# Reading an antibody interface on a Microbulbifer lipoprotein

A leucine on one helix of the target is touched by both chains of the starting antibody Fv. The target is a Microbulbifer lipoprotein, or possibly one domain of it. All structures and binding effects here are predicted in silico, not measured.

Target: MMVLTIGCAQHSDSSEIVINEVTGSGTDENKTEFCSDFTVSLESAEDFFRKAKPISLKQLHDEHDYLPCYSYGTASVGSKSCTWEIRAGNTAELKCGTTVQLFACDDCLPPQ

Starting design: VH: QVQLVESGGGLVKPGGSLRLSCAASGFTLSNSDITWIRQAPGQGLEWVSYIDRKGGETYYADSVKGRFTISRDNAKNSLFLQMNSLRVEDTAVYYCARIQHGFSLGVWGQGTTVTVSS VL: DIQMTQSPSSLSASVGDRVTITCRASQSIGDFLNWYQQKPGKAPKLLIYAADILYSGVPSRFSGSGSGTDFTLTISSLQPEDFATYYCQQSLSYPLITFGQGTRLEIK

HC and LC mark the antibody's heavy and light chains, each numbered sequentially; residues without a chain label belong to the target. Each mutant is compared with the working design, the best so far, which changes only when a mutant is kept.

## HC Phe103Met + LC Ser93Asp + LC Tyr94Arg

Problem: Is this mutant worth synthesizing for tighter binding?

Solution: No, predicted binding is far worse. HC Phe103, in CDR-H3, packs against Leu57, Glu93, Val100 and Leu102. In CDR-L3, LC Ser93 hydrogen-bonds to Thr98, which LC Tyr94 grazes. The mutant cannot be placed reliably, so its contacts are unknown.

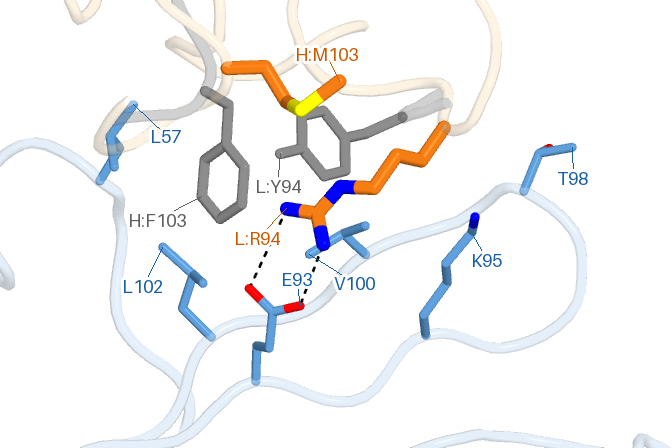
LC Tyr94Arg and HC Phe103Met near Leu57, Thr98 and Val100, with old side chains gray, new ones orange and target residues blue. The close-ups each come from a single predicted structure, whose polar contacts are dashed; the discussion ignores those that don't recur across predictions.

## HC Arg53Phe + LC Phe32Tyr + LC Leu92Phe

Problem: Tighter or looser binding?

Solution: Much looser, in the prediction. HC Arg53, in CDR-H2, hydrogen-bonds to Tyr70 and forms a salt bridge with Glu85; phenylalanine can do neither. LC Phe32, in CDR-L1, covers Leu57, Val100 and Leu102, while LC Leu92 rests on Thr99. No dependable pose emerges for the mutant.

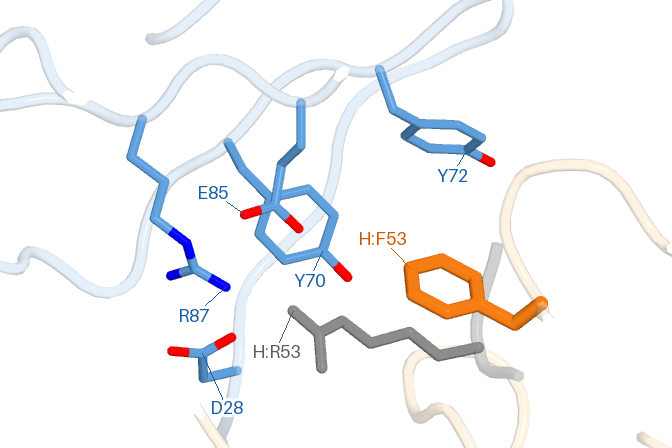
HC Arg53Phe near Tyr70, Glu85 and Arg87.

## HC Phe103Asp + LC Asp31Glu + LC Leu96Asn

Problem: How is binding strength affected?

Solution: Computed strength drops sharply. LC Asp31 hydrogen-bonds to the backbone of Leu57 and Lys58, and LC Leu96 packs on Thr98. The new pose is uncertain, but replacing HC Phe103 with a charge facing a largely hydrophobic patch is plausibly costly.

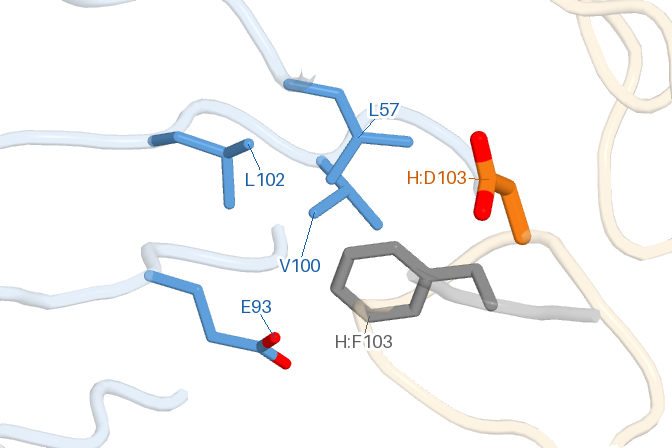
HC Phe103Asp near Leu57, Glu93, Val100 and Leu102.

## HC Lys54His + LC Tyr94Thr

Problem: Does this pair tend to improve or spoil binding?

Solution: It is predicted to improve it, and the mutant is kept. HC Lys54 lies against Tyr70 and Tyr72 and pairs with Glu85 and Glu93. Histidine packs on Tyr72 and Glu85, hydrogen-bonding to the former's backbone and to Glu85. HC Arg53 takes up the bridge to Glu93, and HC Asp33 gains one to Lys95. LC Thr94 remains peripheral, so the histidine seems the likelier contributor, though it is not tested alone.

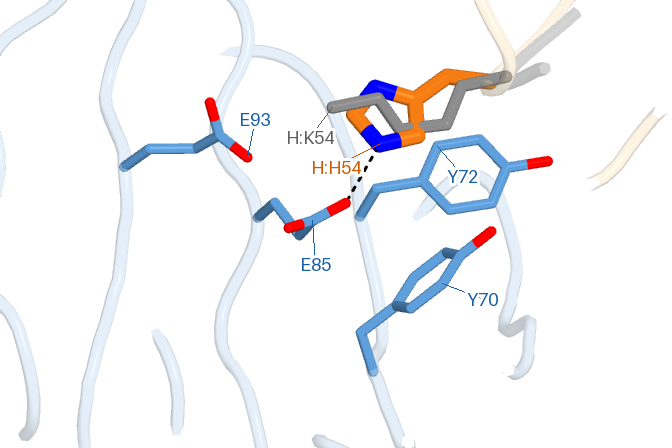
HC Lys54His near Tyr70, Tyr72, Glu85 and Glu93.

## LC Asp31Trp + LC Phe32Tyr + LC Leu92Tyr

Problem: What's the verdict?

Solution: Very unfavourable, with much weaker modelled binding. All three side chains grow along the Leu57 and Thr99–Leu102 surface, and the carboxylate of LC Asp31 disappears. Crowding is possible, but no trustworthy pose confirms it.

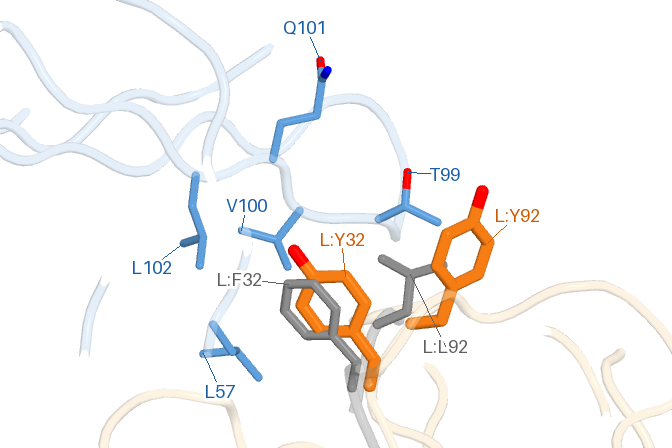
LC Phe32Tyr and LC Leu92Tyr, laid onto the earlier pose, near Leu57, Thr99 and Val100.

## HC Thr28Ile + LC Phe32Pro + LC Pro95Met

Problem: Would this mutant be worth making?

Solution: No, it is expected to bind far worse. HC Ile28 gives up threonine's hydrogen bond to Asn30, while LC Met95 keeps proline's contact with Thr98. LC Pro32 makes no lasting contact, the pose shifts, and HC Phe103 leaves Leu57 and Leu102. The two phenylalanines may support each other.

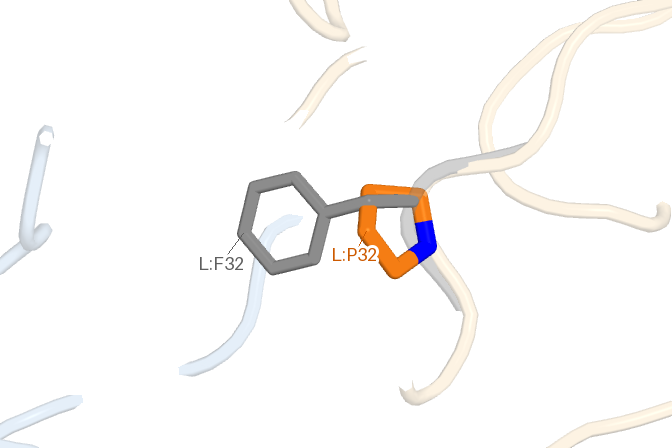
LC Phe32Pro, with the old binder laid onto the new pose and no target residue close enough to draw.

## HC Tyr50Glu + LC Asp31Glu + LC Pro95His

Problem: Does the grip tighten or loosen?

Solution: The predicted grip loosens greatly, and no clear binding mode remains. HC Tyr50 only brushes Lys95, and LC Pro95 packs on Thr98. Glutamate preserves the charge of LC Asp31 but may be too long for its backbone hydrogen bonds.

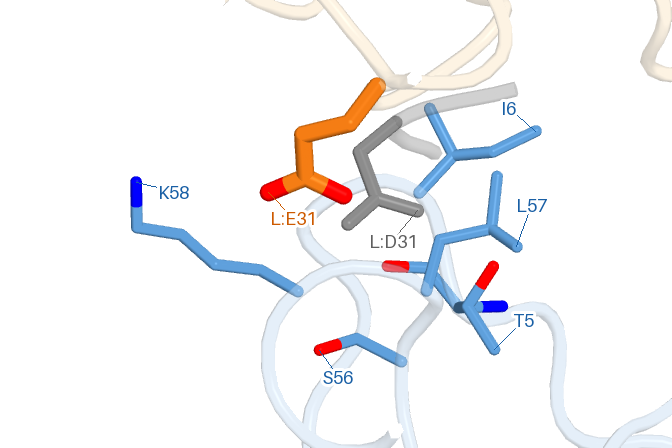
LC Asp31Glu near Ser56, Leu57 and Lys58.

## HC Asp33Pro + LC Phe32Gln

Problem: What is the impact on binding strength?

Solution: A large predicted decrease, with the placement unresolved. Proline cannot form the salt bridge of HC Asp33 with Lys95, and polar glutamine probably suits Leu57, Val100 and Leu102 less well than LC Phe32.

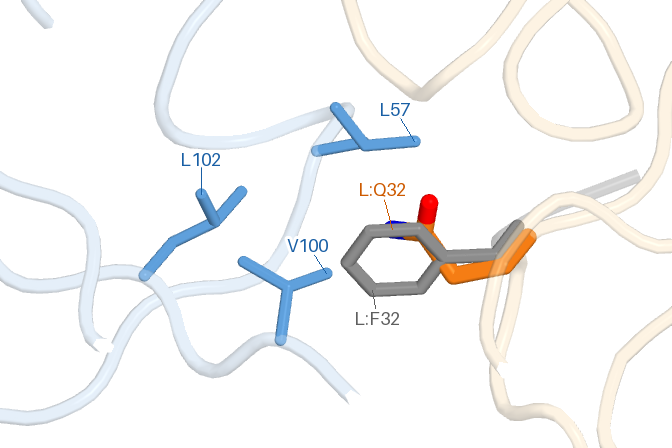
LC Phe32Gln, laid onto the earlier pose, near Leu57, Val100 and Leu102.

## HC Arg53Leu + LC Leu92Tyr

Problem: Do these replacements help or spoil binding?

Solution: They spoil modelled binding badly. Leucine removes the charge with which HC Arg53 engages Glu85 and Glu93. LC Leu92, whose backbone bonds to that of Val100, becomes bulkier. Without a credible pose, the two effects cannot be separated.

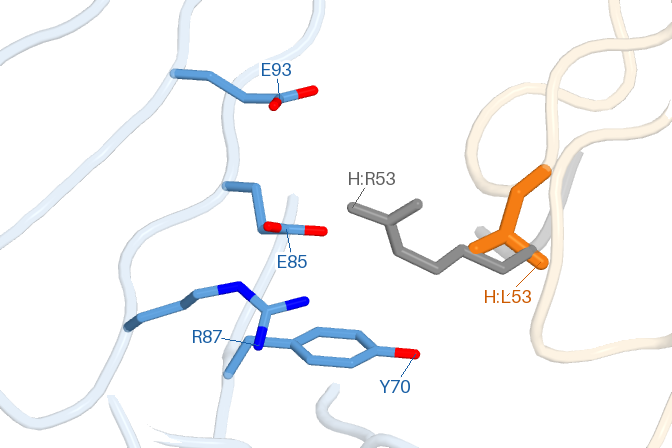
HC Arg53Leu near Glu85, Arg87 and Glu93.

## HC Phe27Lys + HC His54Arg

Problem: How does this mutant fare?

Solution: Unfavourably, with weaker predicted binding. HC Lys27, in CDR-H1, turns a faint contact with Glu29 into a salt bridge. HC Arg54 still packs on Tyr72 and bonds to Tyr70, but loses histidine's links to Glu85 and the Tyr72 backbone. HC Arg53 also releases Glu93. These losses apparently outweigh the new bridge.

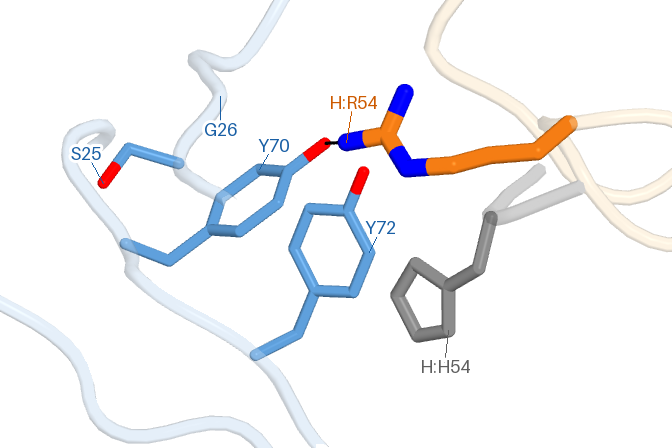
HC His54Arg near Tyr70 and Tyr72, with the old binder laid onto the new pose.

## HC Arg53His + LC Asp31Tyr

Problem: Is this pair worth synthesizing?

Solution: No, computed binding is far worse, and the complex is poorly defined. Shorter and mostly neutral, histidine is unlikely to bridge Glu85 and Glu93 as HC Arg53 does. Tyrosine probably cannot copy the hold of LC Asp31 on the Leu57–Lys58 backbone.

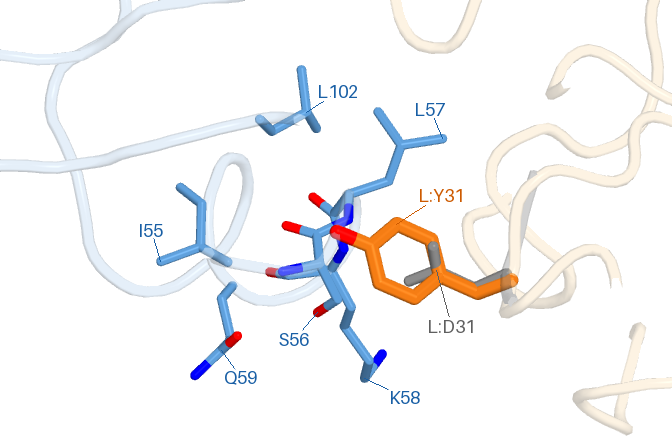
LC Asp31Tyr, laid onto the earlier pose, near Leu57 and Lys58.

## HC His54Ile + HC Arg98Tyr

Problem: Tighter or looser?

Solution: Looser, according to the prediction. HC Ile54 retains packing on Tyr72 but loses histidine's hydrogen bonds and its contact with Glu85. HC Tyr98, like the arginine, only skims Glu29. This suggests that packing alone is insufficient at HC position 54.

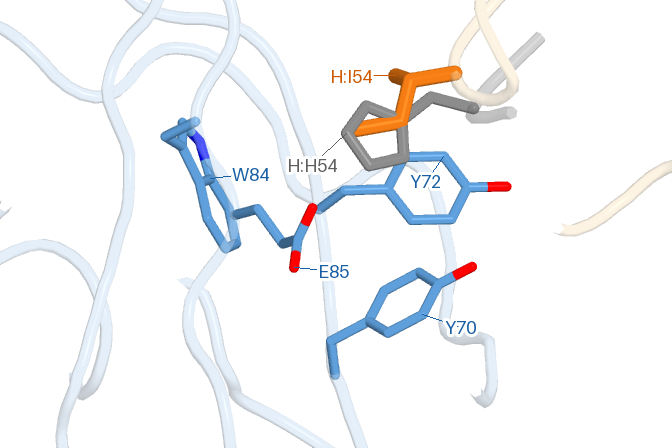
HC His54Ile near Tyr70, Tyr72 and Glu85.

## HC Phe103Tyr + LC Phe32Leu

Problem: What happens to binding strength?

Solution: Predicted strength falls steeply. Both phenylalanines cover Leu57, Val100 and Leu102, whereas HC Tyr103 packs only on Val100 and LC Leu32 scarcely reaches Leu57. LC Asp31 also loses Leu57. The patch seems sensitive to even conservative replacements.

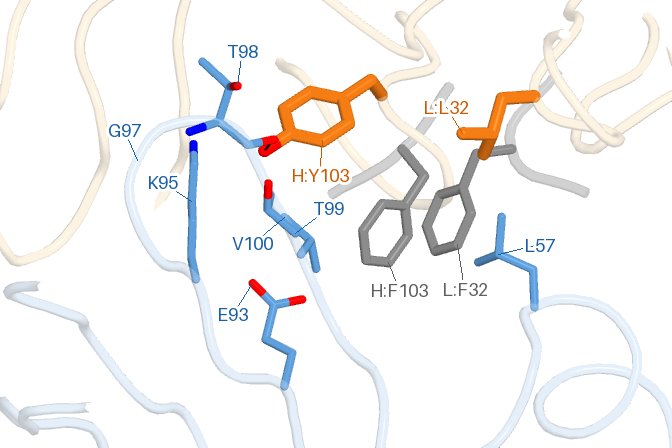
HC Phe103Tyr and LC Phe32Leu near Leu57, Glu93 and Val100.

## HC Tyr50Trp + HC Phe103Asn + LC Thr94Phe

Problem: Is binding likely to improve or suffer?

Solution: It is predicted to suffer. HC Trp50 remains marginal at Lys95. LC Phe94 gains packing on Lys95 and a backbone bond with Thr98, though LC Ser93 loses its bonds to that threonine. Small, polar HC Asn103 merely grazes Val100, and the lost hydrophobic cover probably dominates.

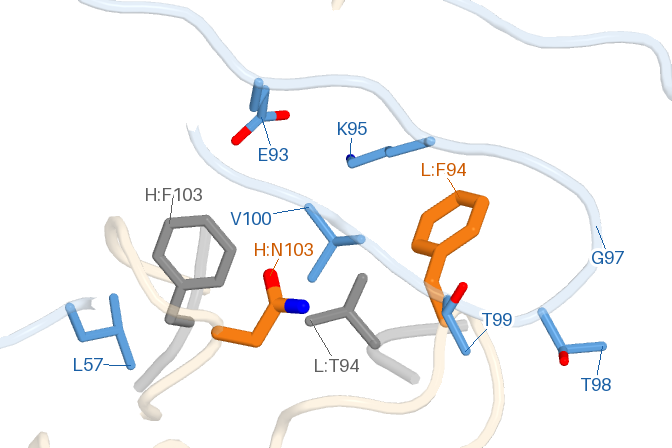
HC Phe103Asn and LC Thr94Phe near Lys95, Thr98 and Val100.

## HC Asn31Met + LC Leu96Tyr

Problem: What's the verdict on this pair?

Solution: Favourable: modelled binding improves, and the mutant is kept. HC Met31 trades asparagine's hydrogen bond to the Thr27 backbone for packing that extends from Thr27 to Glu29. LC Tyr96 rests on Thr98, as leucine does. HC Asp33 loses its salt bridge and LC Ser93 its hydrogen bonds, so the contacts do not readily explain the gain.

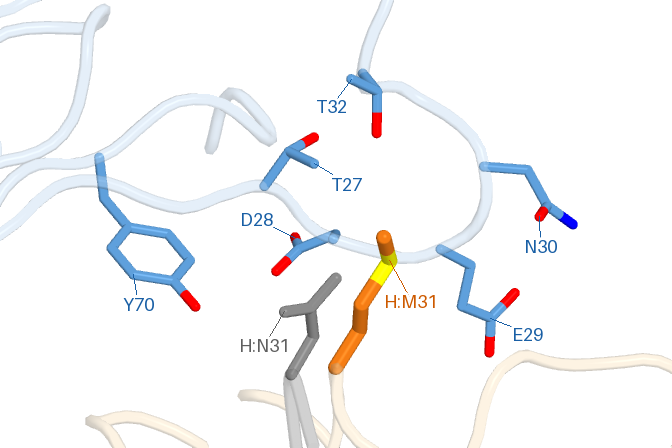
HC Asn31Met near Thr27, Asp28 and Glu29.

## HC His101Tyr + HC Leu105Met + LC Asp52Ser

Problem: Is this mutant worth making for tighter binding?

Solution: Yes, it is predicted to bind better, and it is kept. HC His101 contacts Asp28 and Tyr66. Tyrosine leaves Asp28 but packs on Leu60, His61 and Tyr66 and hydrogen-bonds to the His61 backbone. HC position 105 has no stable contact either way, and LC Ser52 forfeits a salt bridge with Lys58. The tyrosine's reach onto the helix plausibly drives the gain.

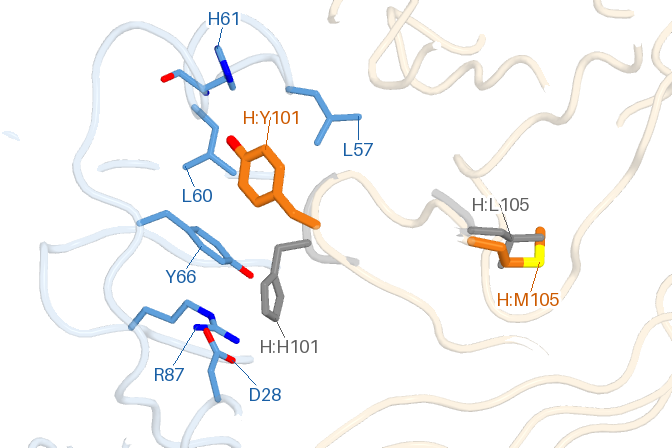
HC His101Tyr and HC Leu105Met, with Leu60, His61 and Tyr66.

## HC Met31Leu + HC Arg53Lys + HC Gly102Leu

Problem: Tighter or looser after these replacements?

Solution: Computed binding is looser. HC Leu31 firms up a light contact with Glu29. HC Lys53 keeps the bridge to Glu85 but misses Glu93. HC Leu102 adds packing on Leu57, Leu60 and His61 where glycine hardly touches, but may displace its neighbours: HC Tyr101 loses His61, and HC Phe103 loses Glu93.

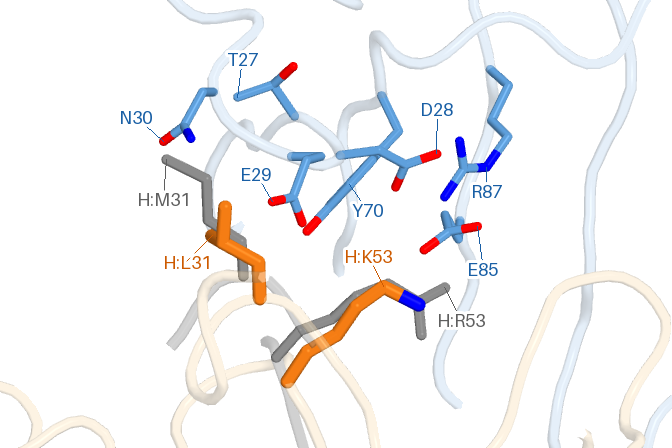
HC Arg53Lys and HC Met31Leu near Glu29, Tyr70 and Glu85.

## What this target wants

The best design carries HC Asn31Met + HC Lys54His + HC His101Tyr + HC Leu105Met + LC Asp52Ser + LC Tyr94Thr + LC Leu96Tyr. Its modelled interface is confident, and its predicted binding is far better than at the start.

Final design: VH: QVQLVESGGGLVKPGGSLRLSCAASGFTLSMSDITWIRQAPGQGLEWVSYIDRHGGETYYADSVKGRFTISRDNAKNSLFLQMNSLRVEDTAVYYCARIQYGFSMGVWGQGTTVTVSS VL: DIQMTQSPSSLSASVGDRVTITCRASQSIGDFLNWYQQKPGKAPKLLIYAASILYSGVPSRFSGSGSGTDFTLTISSLQPEDFATYYCQQSLSTPYITFGQGTRLEIK

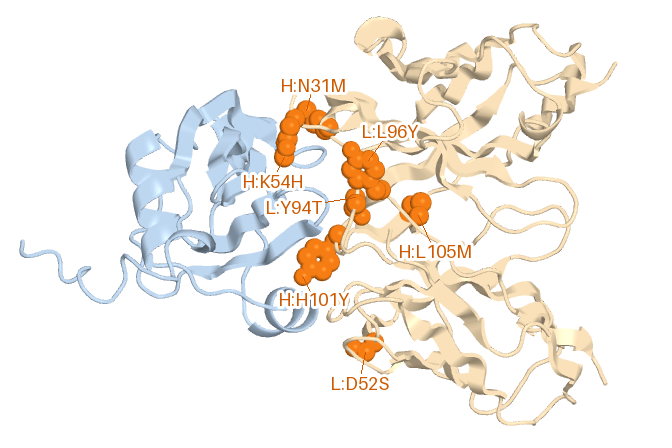
The final complex, with the target pale blue, the binder pale orange and side chains that differ from the start as orange spheres.

Every mutant combines replacements, so individual preferences are inferences. The predictions favor phenylalanine at both HC 103 and LC 32, covering Leu57, Val100 and Leu102. Beside them, they favor LC Asp31 on the Leu57–Lys58 backbone and LC Leu92 against Thr99. On the acidic strands, they favor HC Arg53 spanning Glu85 and Glu93, and HC His54 combining packing on Tyr72 with a hydrogen bond to Glu85. HC Tyr101 suits the surface formed by Leu60, His61 and Tyr66.

The predictions argue against making either phenylalanine smaller or more polar, enlarging LC Asp31 or LC Leu92, shortening or neutralizing HC Arg53, and adding bulk at HC Gly102.